# Reshaping a minibinder against a bacterial DUF3168 protein

The starting design was a 78-residue minibinder that laid its second and third helices across the strands and loops of its target, a bacterial DUF3168 domain-containing protein. All structures and binding outcomes here came from computation, not experiment.

Target sequence: MTQLSVAQNLYTMLTGSTALMAKIKGVYDVVPENTAGPYIAIGQLQSLRGRLLSDNERAWYADIHIWSSYQGRKEVLEIADLISPVIPPGWFAEELTVIQDPSGWYHGVLTLKGYDR

Starting binder: RRRKLSREEKEEEALAIIEELAAEAAANGSTSVFDRGYKELYRALSELFNGNFFEIRRRFEKFVEMYKRLRRELRRRR

Predicted structure:
């Protein structure tokens, strides 16, 4: 797997979900200026060789950013719940962090973990 | 009066602030230090970018990403 192929896979799986796409303005690598919420930005990809895994396996981490102007955590949580069932095979949601931004928006960061075959 | 910084100088200063706050939060590992870093970053970025939330959101993303990356790397060194 490469960084480009991982990013393309994530984009394809997310945008292929009719339920998710009905709830958001879009999935972006580079977010257009003044994009209205809610939306998803695909963030950092990181590849690590795991000491607790075989020497030939690599773990991949991907941060999925969810931005929402809804007043409360509900919209971010609903969107995160729609992402979990559509992530690529062999990947899983490891962590969700939700931060109330000082501007009043909510910022969710869903970290996905997967393994290189 | 605005700070007399070029676009490139603003980017460099923003990155330096992000790196400092993310490293502090990652090394400490507590939720309260992370929350403080996020708020301090908001205040600094608002001054640099005149409250332009589009610019600020991108930098919040980098802050959280760097924090998480540093936490993973620290755990692997054990």

On binder helix 2, F34, Y38 and Y42 covered a patch around target I99 and P102. Helix 3 ran from the target's aromatic W67 and W105, past Q44 and H65, to L48. A script chose the changes, making each design from the best so far, called the baseline.

## 1. Positions 38, 69 and 72

Changing Y to E at position 38, R to Q at 69 and R to M at 72 made predicted binding far weaker. Binder Y38 had rested against target I99 and P102 and hydrogen-bonded to H107, while both arginines reached target Q46. No reliable pose emerged, though glutamate plausibly suited that partly nonpolar patch poorly.

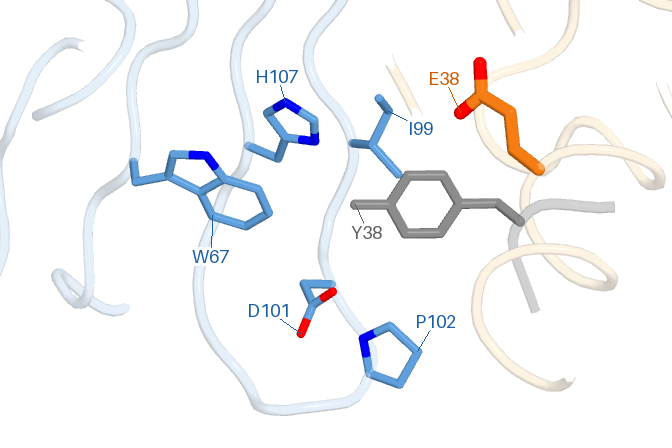
Y to E at position 38, overlaid on the baseline pose near target I99, P102 and H107, with the old side chain gray, the new orange and target residues blue. These views use one predicted model apiece and draw its polar contacts as dashes; a bond that most other predictions lack is treated as absent in the text.

## 2. Positions 42, 61 and 72

With Y to M at position 42, E to Y at 61 and R to S at 72, the design ranked far worse. The original residues had touched target P102, W67 and Q46, respectively, the latter two through hydrogen bonds. The new binder could not be placed confidently, leaving the cause unresolved.

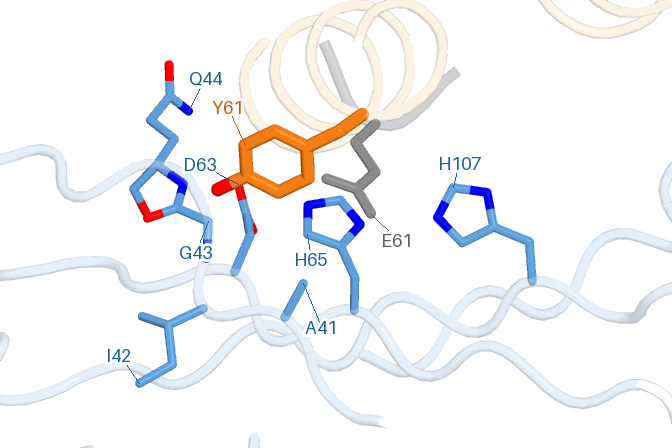
E to Y at position 61, overlaid on the baseline pose near target G43, H65 and H107.

## 3. Position 61

Alone, E to S at position 61 was a predicted loss. Glutamate had packed against target H65 and W67 and hydrogen-bonded to the tryptophan. Serine only grazed them, suggesting that it was too short in this setting.

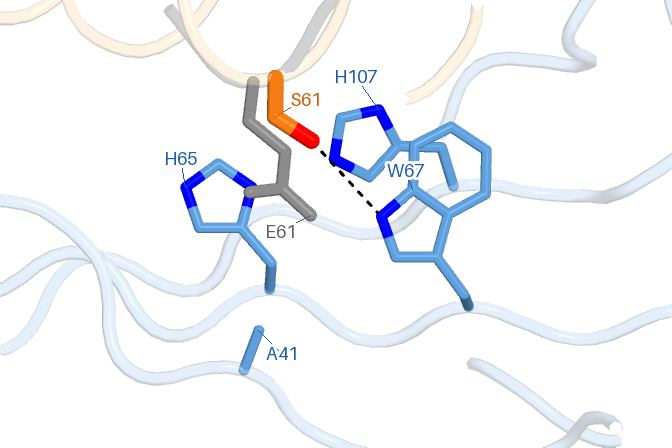
E to S at position 61, with target H65, W67 and H107.

## 4. Position 60

F to V at position 60 brought a large predicted gain and became the baseline. Phenylalanine had reached from helix 3 to target W67, D101 and P102, whereas valine kept only W67. Binder Y38 and Y42 now packed against target D101, and Y42 also met target S103. Removing the bulky ring may have let helix 2 settle closer.

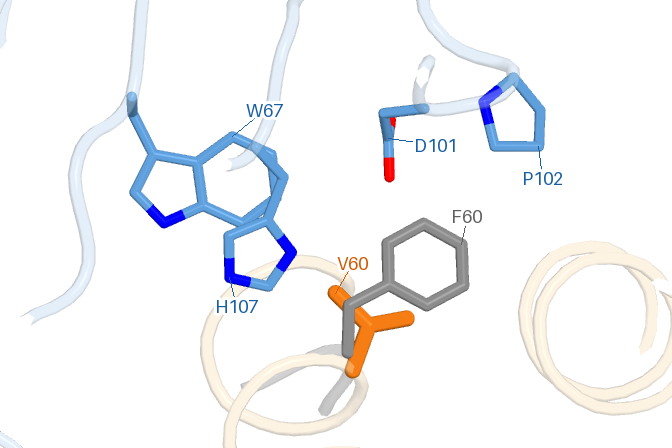
F to V at position 60, with target W67, D101 and P102.

## 5. Positions 42, 60 and 68

Y to V at position 42, V to F at 60 and K to R at 68 were strongly disfavored by the calculation. The binder regained the bulky ring, lost the tyrosine beside target D101, and replaced the lysine paired with target E95. No dependable pose resulted. Reversing the previous gain probably contributed.

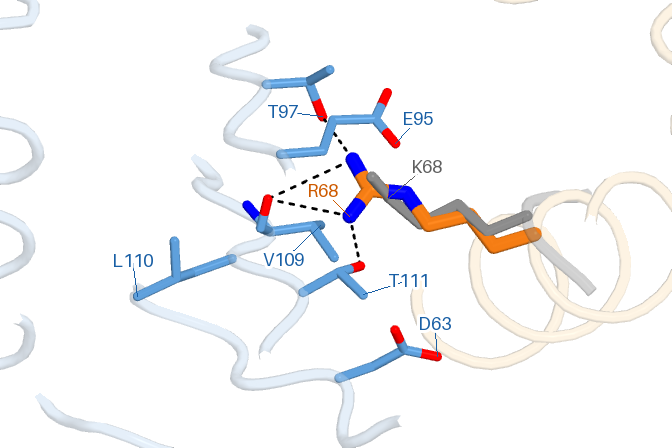
K to R at position 68, with target E95, T97, V109 and T111.

## 6. Positions 53, 57 and 72

After F to M at position 53, R to N at 57 and R to E at 72, predicted affinity fell sharply. Binder F53 had lacked a stable contact, but R57 had lain against target W67 and W105, and binder R72 had hydrogen-bonded to target Q46. Asparagine may have been too short to cover the tryptophans, although the new pose was too uncertain to tell.

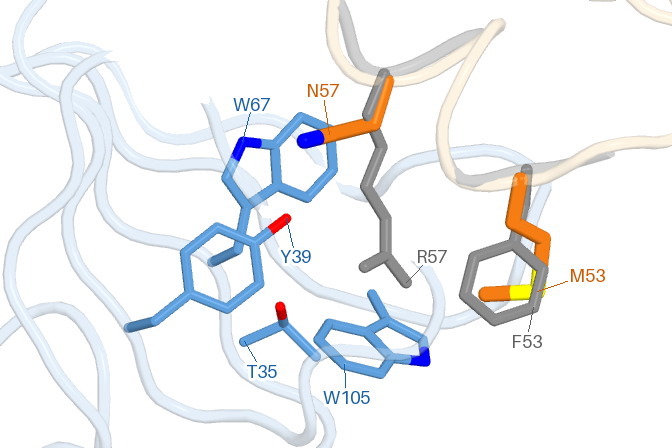
R to N at position 57 and F to M at 53, overlaid on the baseline pose near target Y39, W67 and W105.

## 7. Positions 42, 54 and 75

Combining Y to E at position 42, F to Y at 54 and R to H at 75 gave a large predicted loss. Binder Y42 had covered target D101 through S103, binder F54 had met target E33, and position 75 was peripheral. Without a trustworthy pose, repulsion between the new glutamate and target D101 remained only a possibility.

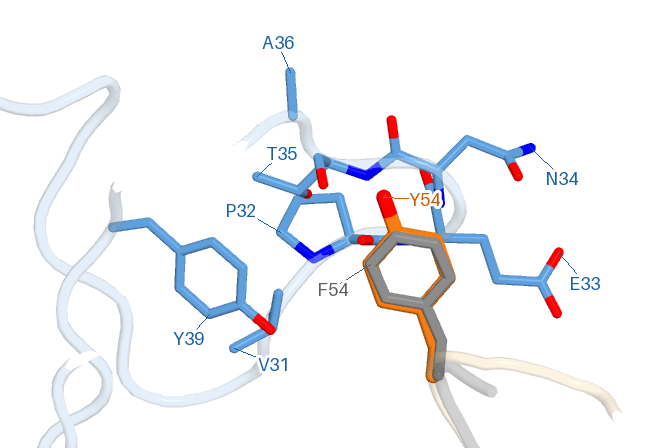
F to Y at position 54, overlaid on the baseline pose near target P32, E33 and N34.

## 8. Positions 54, 61 and 68

F to H at position 54, E to S at 61 and K to L at 68 together ranked better, and all were carried forward. Histidine kept the contact with target E33, while serine only brushed target H65 and W67. Leucine gave up lysine's salt bridge to target E95 and hydrogen bonds to T97 and T111.

Elsewhere, binder F53 gained packing against target W67 and W105, and binder R57 against target Y39. That may have offset the losses, but the contacts did not clearly explain the result, especially as serine alone had been disfavored.

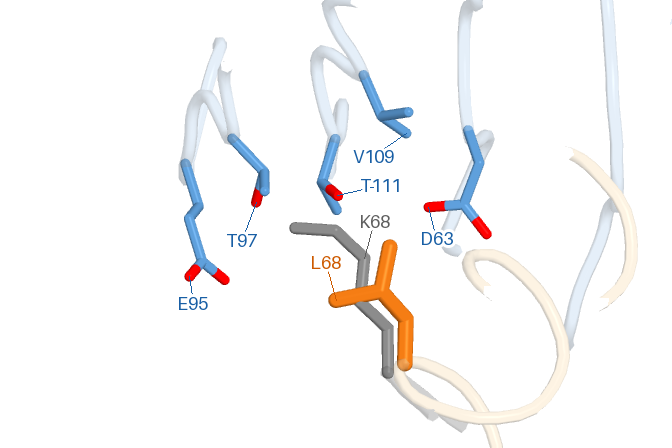
K to L at position 68, with target D63, E95, V109 and T111.

## 9. Position 58

R to E at position 58 left predicted binding about the same, so the baseline stood. Arginine had no lasting target contact and glutamate merely skimmed target V31, which probably explains why reversing the charge mattered little.

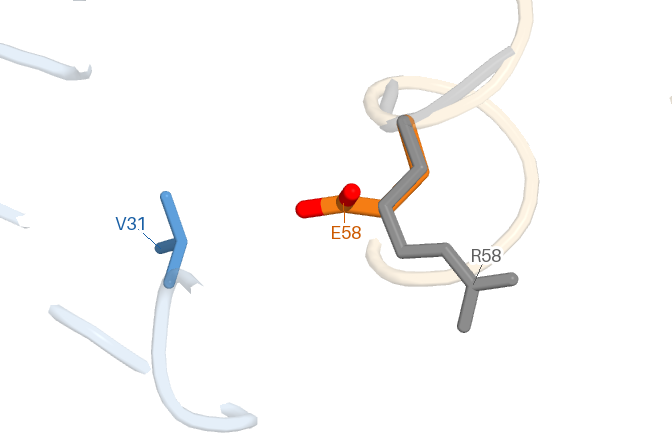
R to E at position 58, with target V31.

## 10. Position 78

R to Q at position 78 ranked about level and was not kept. Neither side chain at the binder's tip engaged the target steadily. Contacts around target W67 and W105 shifted without apparent consequence.

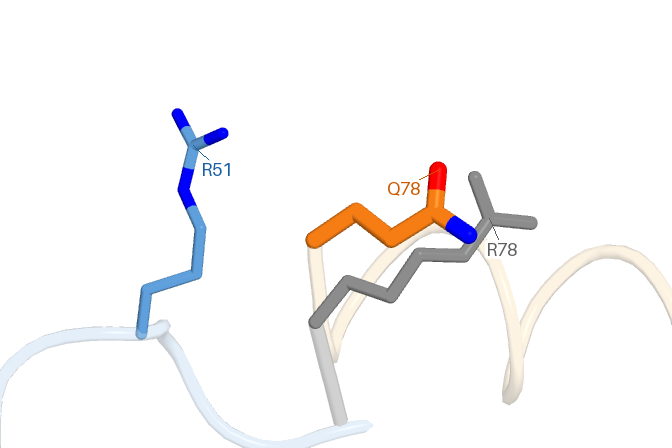
R to Q at position 78, with target R51.

## 11. Position 65

With E to A at position 65, predicted binding was weaker. Glutamate had packed against target G43, Q44 and H65, hydrogen-bonding to H65 and the Q44 backbone. Alanine retained only packing against Q44, suggesting that this spot rewarded a side chain able to accept hydrogen bonds.

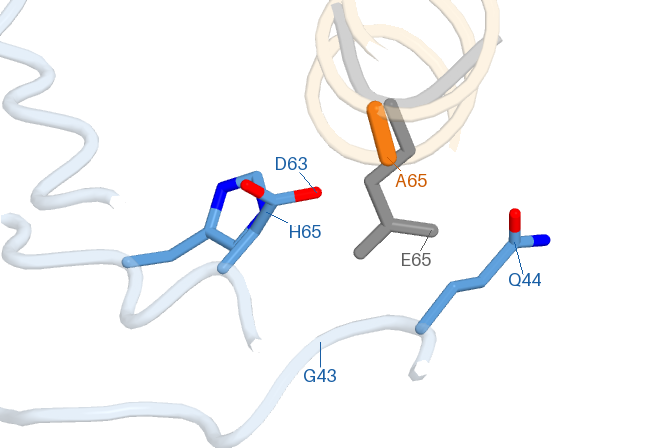
E to A at position 65, with target G43, Q44 and H65.

## 12. Positions 34, 38 and 77

F to L at position 34, Y to K at 38 and R to Q at 77 ranked far worse. Leucine still met target I99, and position 77 was marginal throughout. Lysine kept the hydrogen bond to target H107 and even formed a salt bridge with D101. These contacts offered no clear explanation, though the lost aromatic surface, or binder F53 leaving target W67 and W105, may have mattered.

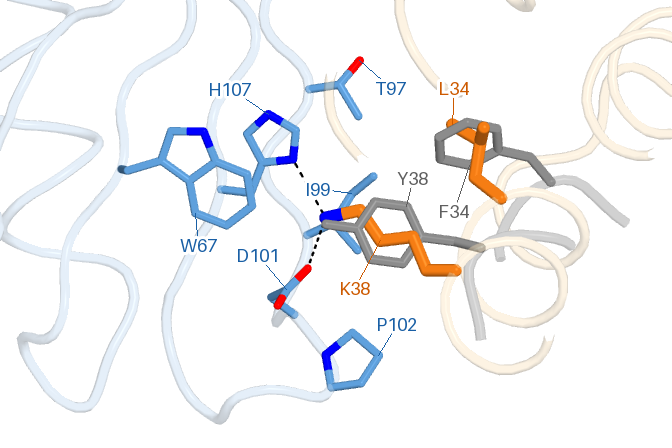
Y to K at position 38 and F to L at 34, with target I99, D101 and H107.

## 13. Positions 34, 42 and 65

Changing F to L at position 34, Y to E at 42 and E to A at 65 made predicted affinity fall steeply. No convincing pose was found. The alanine had already been disfavored alone, and glutamate again replaced a ring beside acidic target D101, so several penalties may have combined.

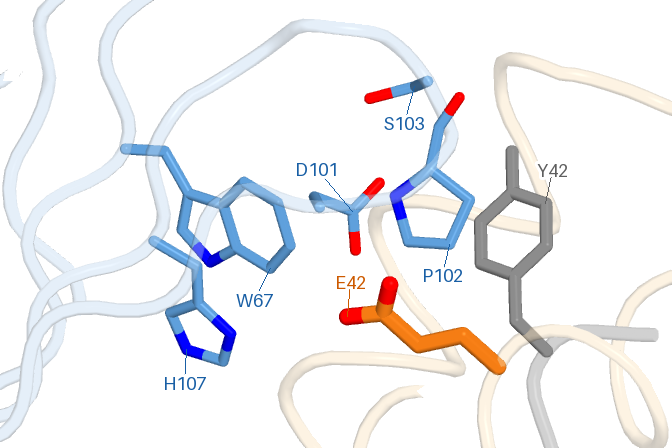
Y to E at position 42, overlaid on the baseline pose near target D101, P102 and S103.

## 14. Positions 53, 71 and 76

F to H at position 53, with R to Y at both 71 and 76, made little predicted difference, and the baseline stayed. Histidine lost the packing against target W67 and W105, and binder Y71 lost the salt bridge to target E95. Binder Y76 lay against target L48 and A59. Either the lost contacts were dispensable or new ones compensated.

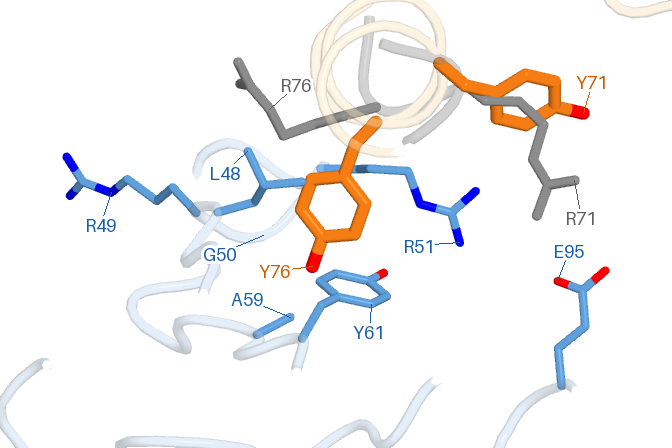
R to Y at positions 76 and 71, with target L48, A59 and E95.

## 15. Positions 39, 65 and 69

K to R at position 39, E to L at 65 and R to K at 69 produced a large predicted loss. Position 39 stayed at the fringe, and binder K69 kept target Q46 but lost Q44. Leucine, like alanine earlier, touched target Q44 without glutamate's hydrogen bonds, making it a likely but unproven contributor.

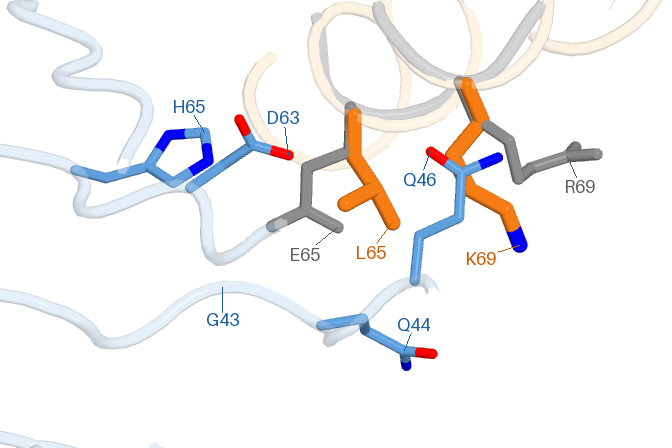
E to L at position 65 and R to K at 69, with target Q44, Q46 and H65.

## 16. Position 72

After R to H at position 72, predicted affinity was essentially unchanged, and arginine was retained. It had hydrogen-bonded to target Q46, packed against Y61 and formed a salt bridge with D63, whereas histidine made only glancing contacts. Those interactions apparently counted for less than their appearance suggested.

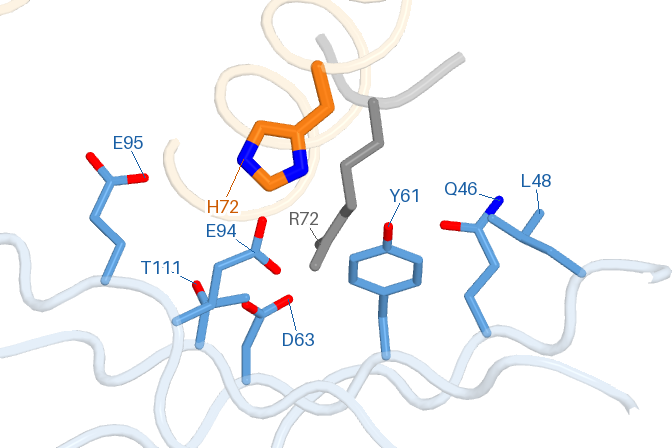
R to H at position 72, with target Q46, Y61 and D63.

## 17. Positions 42, 65 and 76

Y to H at position 42, E to D at 65 and R to A at 76 were favored by the calculation and formed the new baseline. Histidine hydrogen-bonded to target D101 while staying against P102. Aspartate preserved the bonds to target Q44 and H65, despite the nearby negative charge of D63. Alanine largely withdrew from target L48.

Binder S61 also gained a hydrogen bond to target W67, and binder L68 packed against target D63. Shorter side chains may have allowed a closer fit, but no change was tested alone.

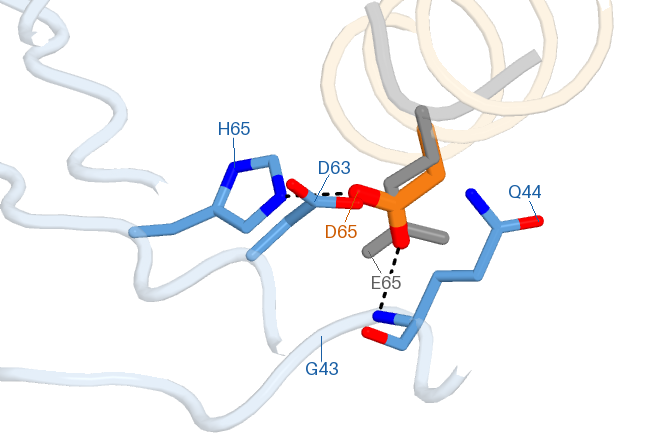
E to D at position 65, with target G43, Q44, D63 and H65.

## 18. Position 58

R to E at position 58, tried on the new baseline, again ranked about the same and was not adopted. Glutamate now rested against target V31, where arginine had no stable contact, but this brought no evident benefit.

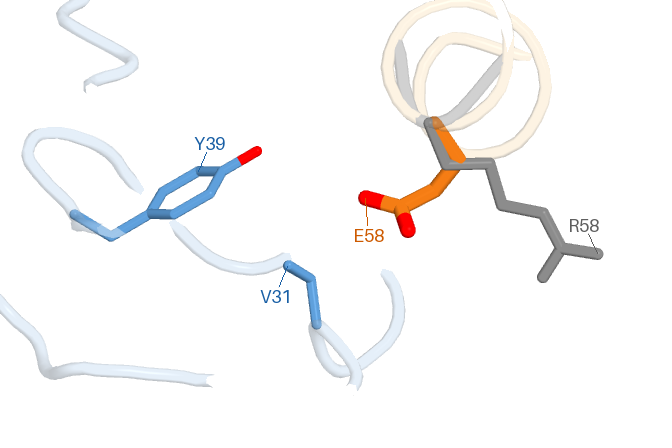
R to E at position 58, with target V31 and Y39.

## 19. Positions 55, 69 and 77

E to H at position 55, with R to A at both 69 and 77, left predicted binding level and the baseline in place. Positions 55 and 77 had no persistent target contacts before or after. Binder A69 lost arginine's packing and its hydrogen bond to target Q44 but kept a backbone hydrogen bond to target Q46, suggesting that the long side chain was optional.

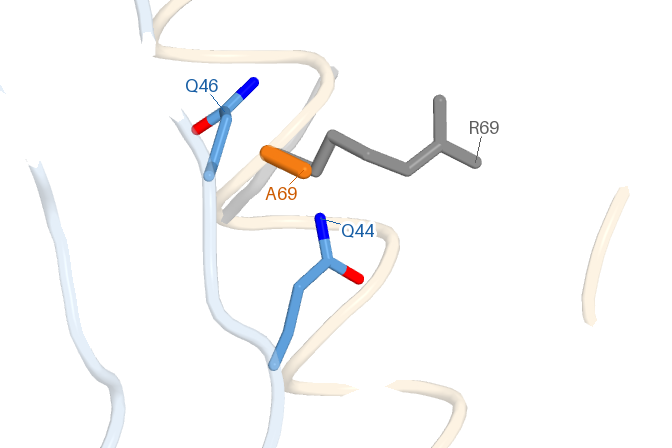
R to A at position 69, with target Q44 and Q46.

## The resulting binder

Design 17 was the best overall, ranking far better than the start, with a confidently predicted interface. It carried V60 from design 4, H54, S61 and L68 from design 8, and its own H42, D65 and A76.

Final binder: RRRKLSREEKEEEALAIIEELAAEAAANGSTSVFDRGYKELHRALSELFNGNFHEIRRRVSKFVDMYLRLRRELRARR

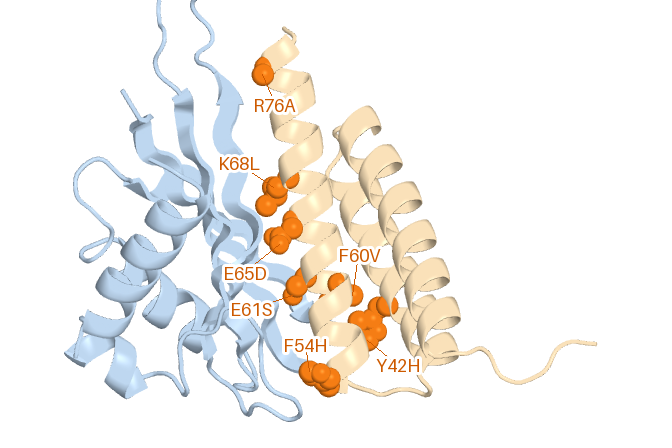
The final complex, with the target pale blue, the binder pale orange and side chains that differ from the start as orange spheres.

## What this target wants

On binder helix 2, the predictions favored rings against target I99, D101 and P102: F34, Y38, and histidine or tyrosine at 42. Designs with a charged residue at 38 or glutamate at 42 ranked far worse, although all carried other changes too.

On helix 3, the clearest preferences were compact valine over phenylalanine at 60, beside target W67, and a hydrogen-bond acceptor at 65, facing target Q44 and H65. Glutamate and aspartate both served there, while designs with alanine or leucine were disfavored. Binder R57 against target Y39 and W67, and binder V64 against target V109, also remained in the interface, though neither was tested alone. Serine at 61 was a predicted loss by itself and was favored only in combination.

Binder positions 58, 69, 72 and 78 each tolerated a substitution with little predicted effect. Overall, the calculations favored keeping the helix 2 rings and the hydrogen bonds at 65 while avoiding bulk at 60, and a salt bridge was by itself a poor guide to predicted affinity.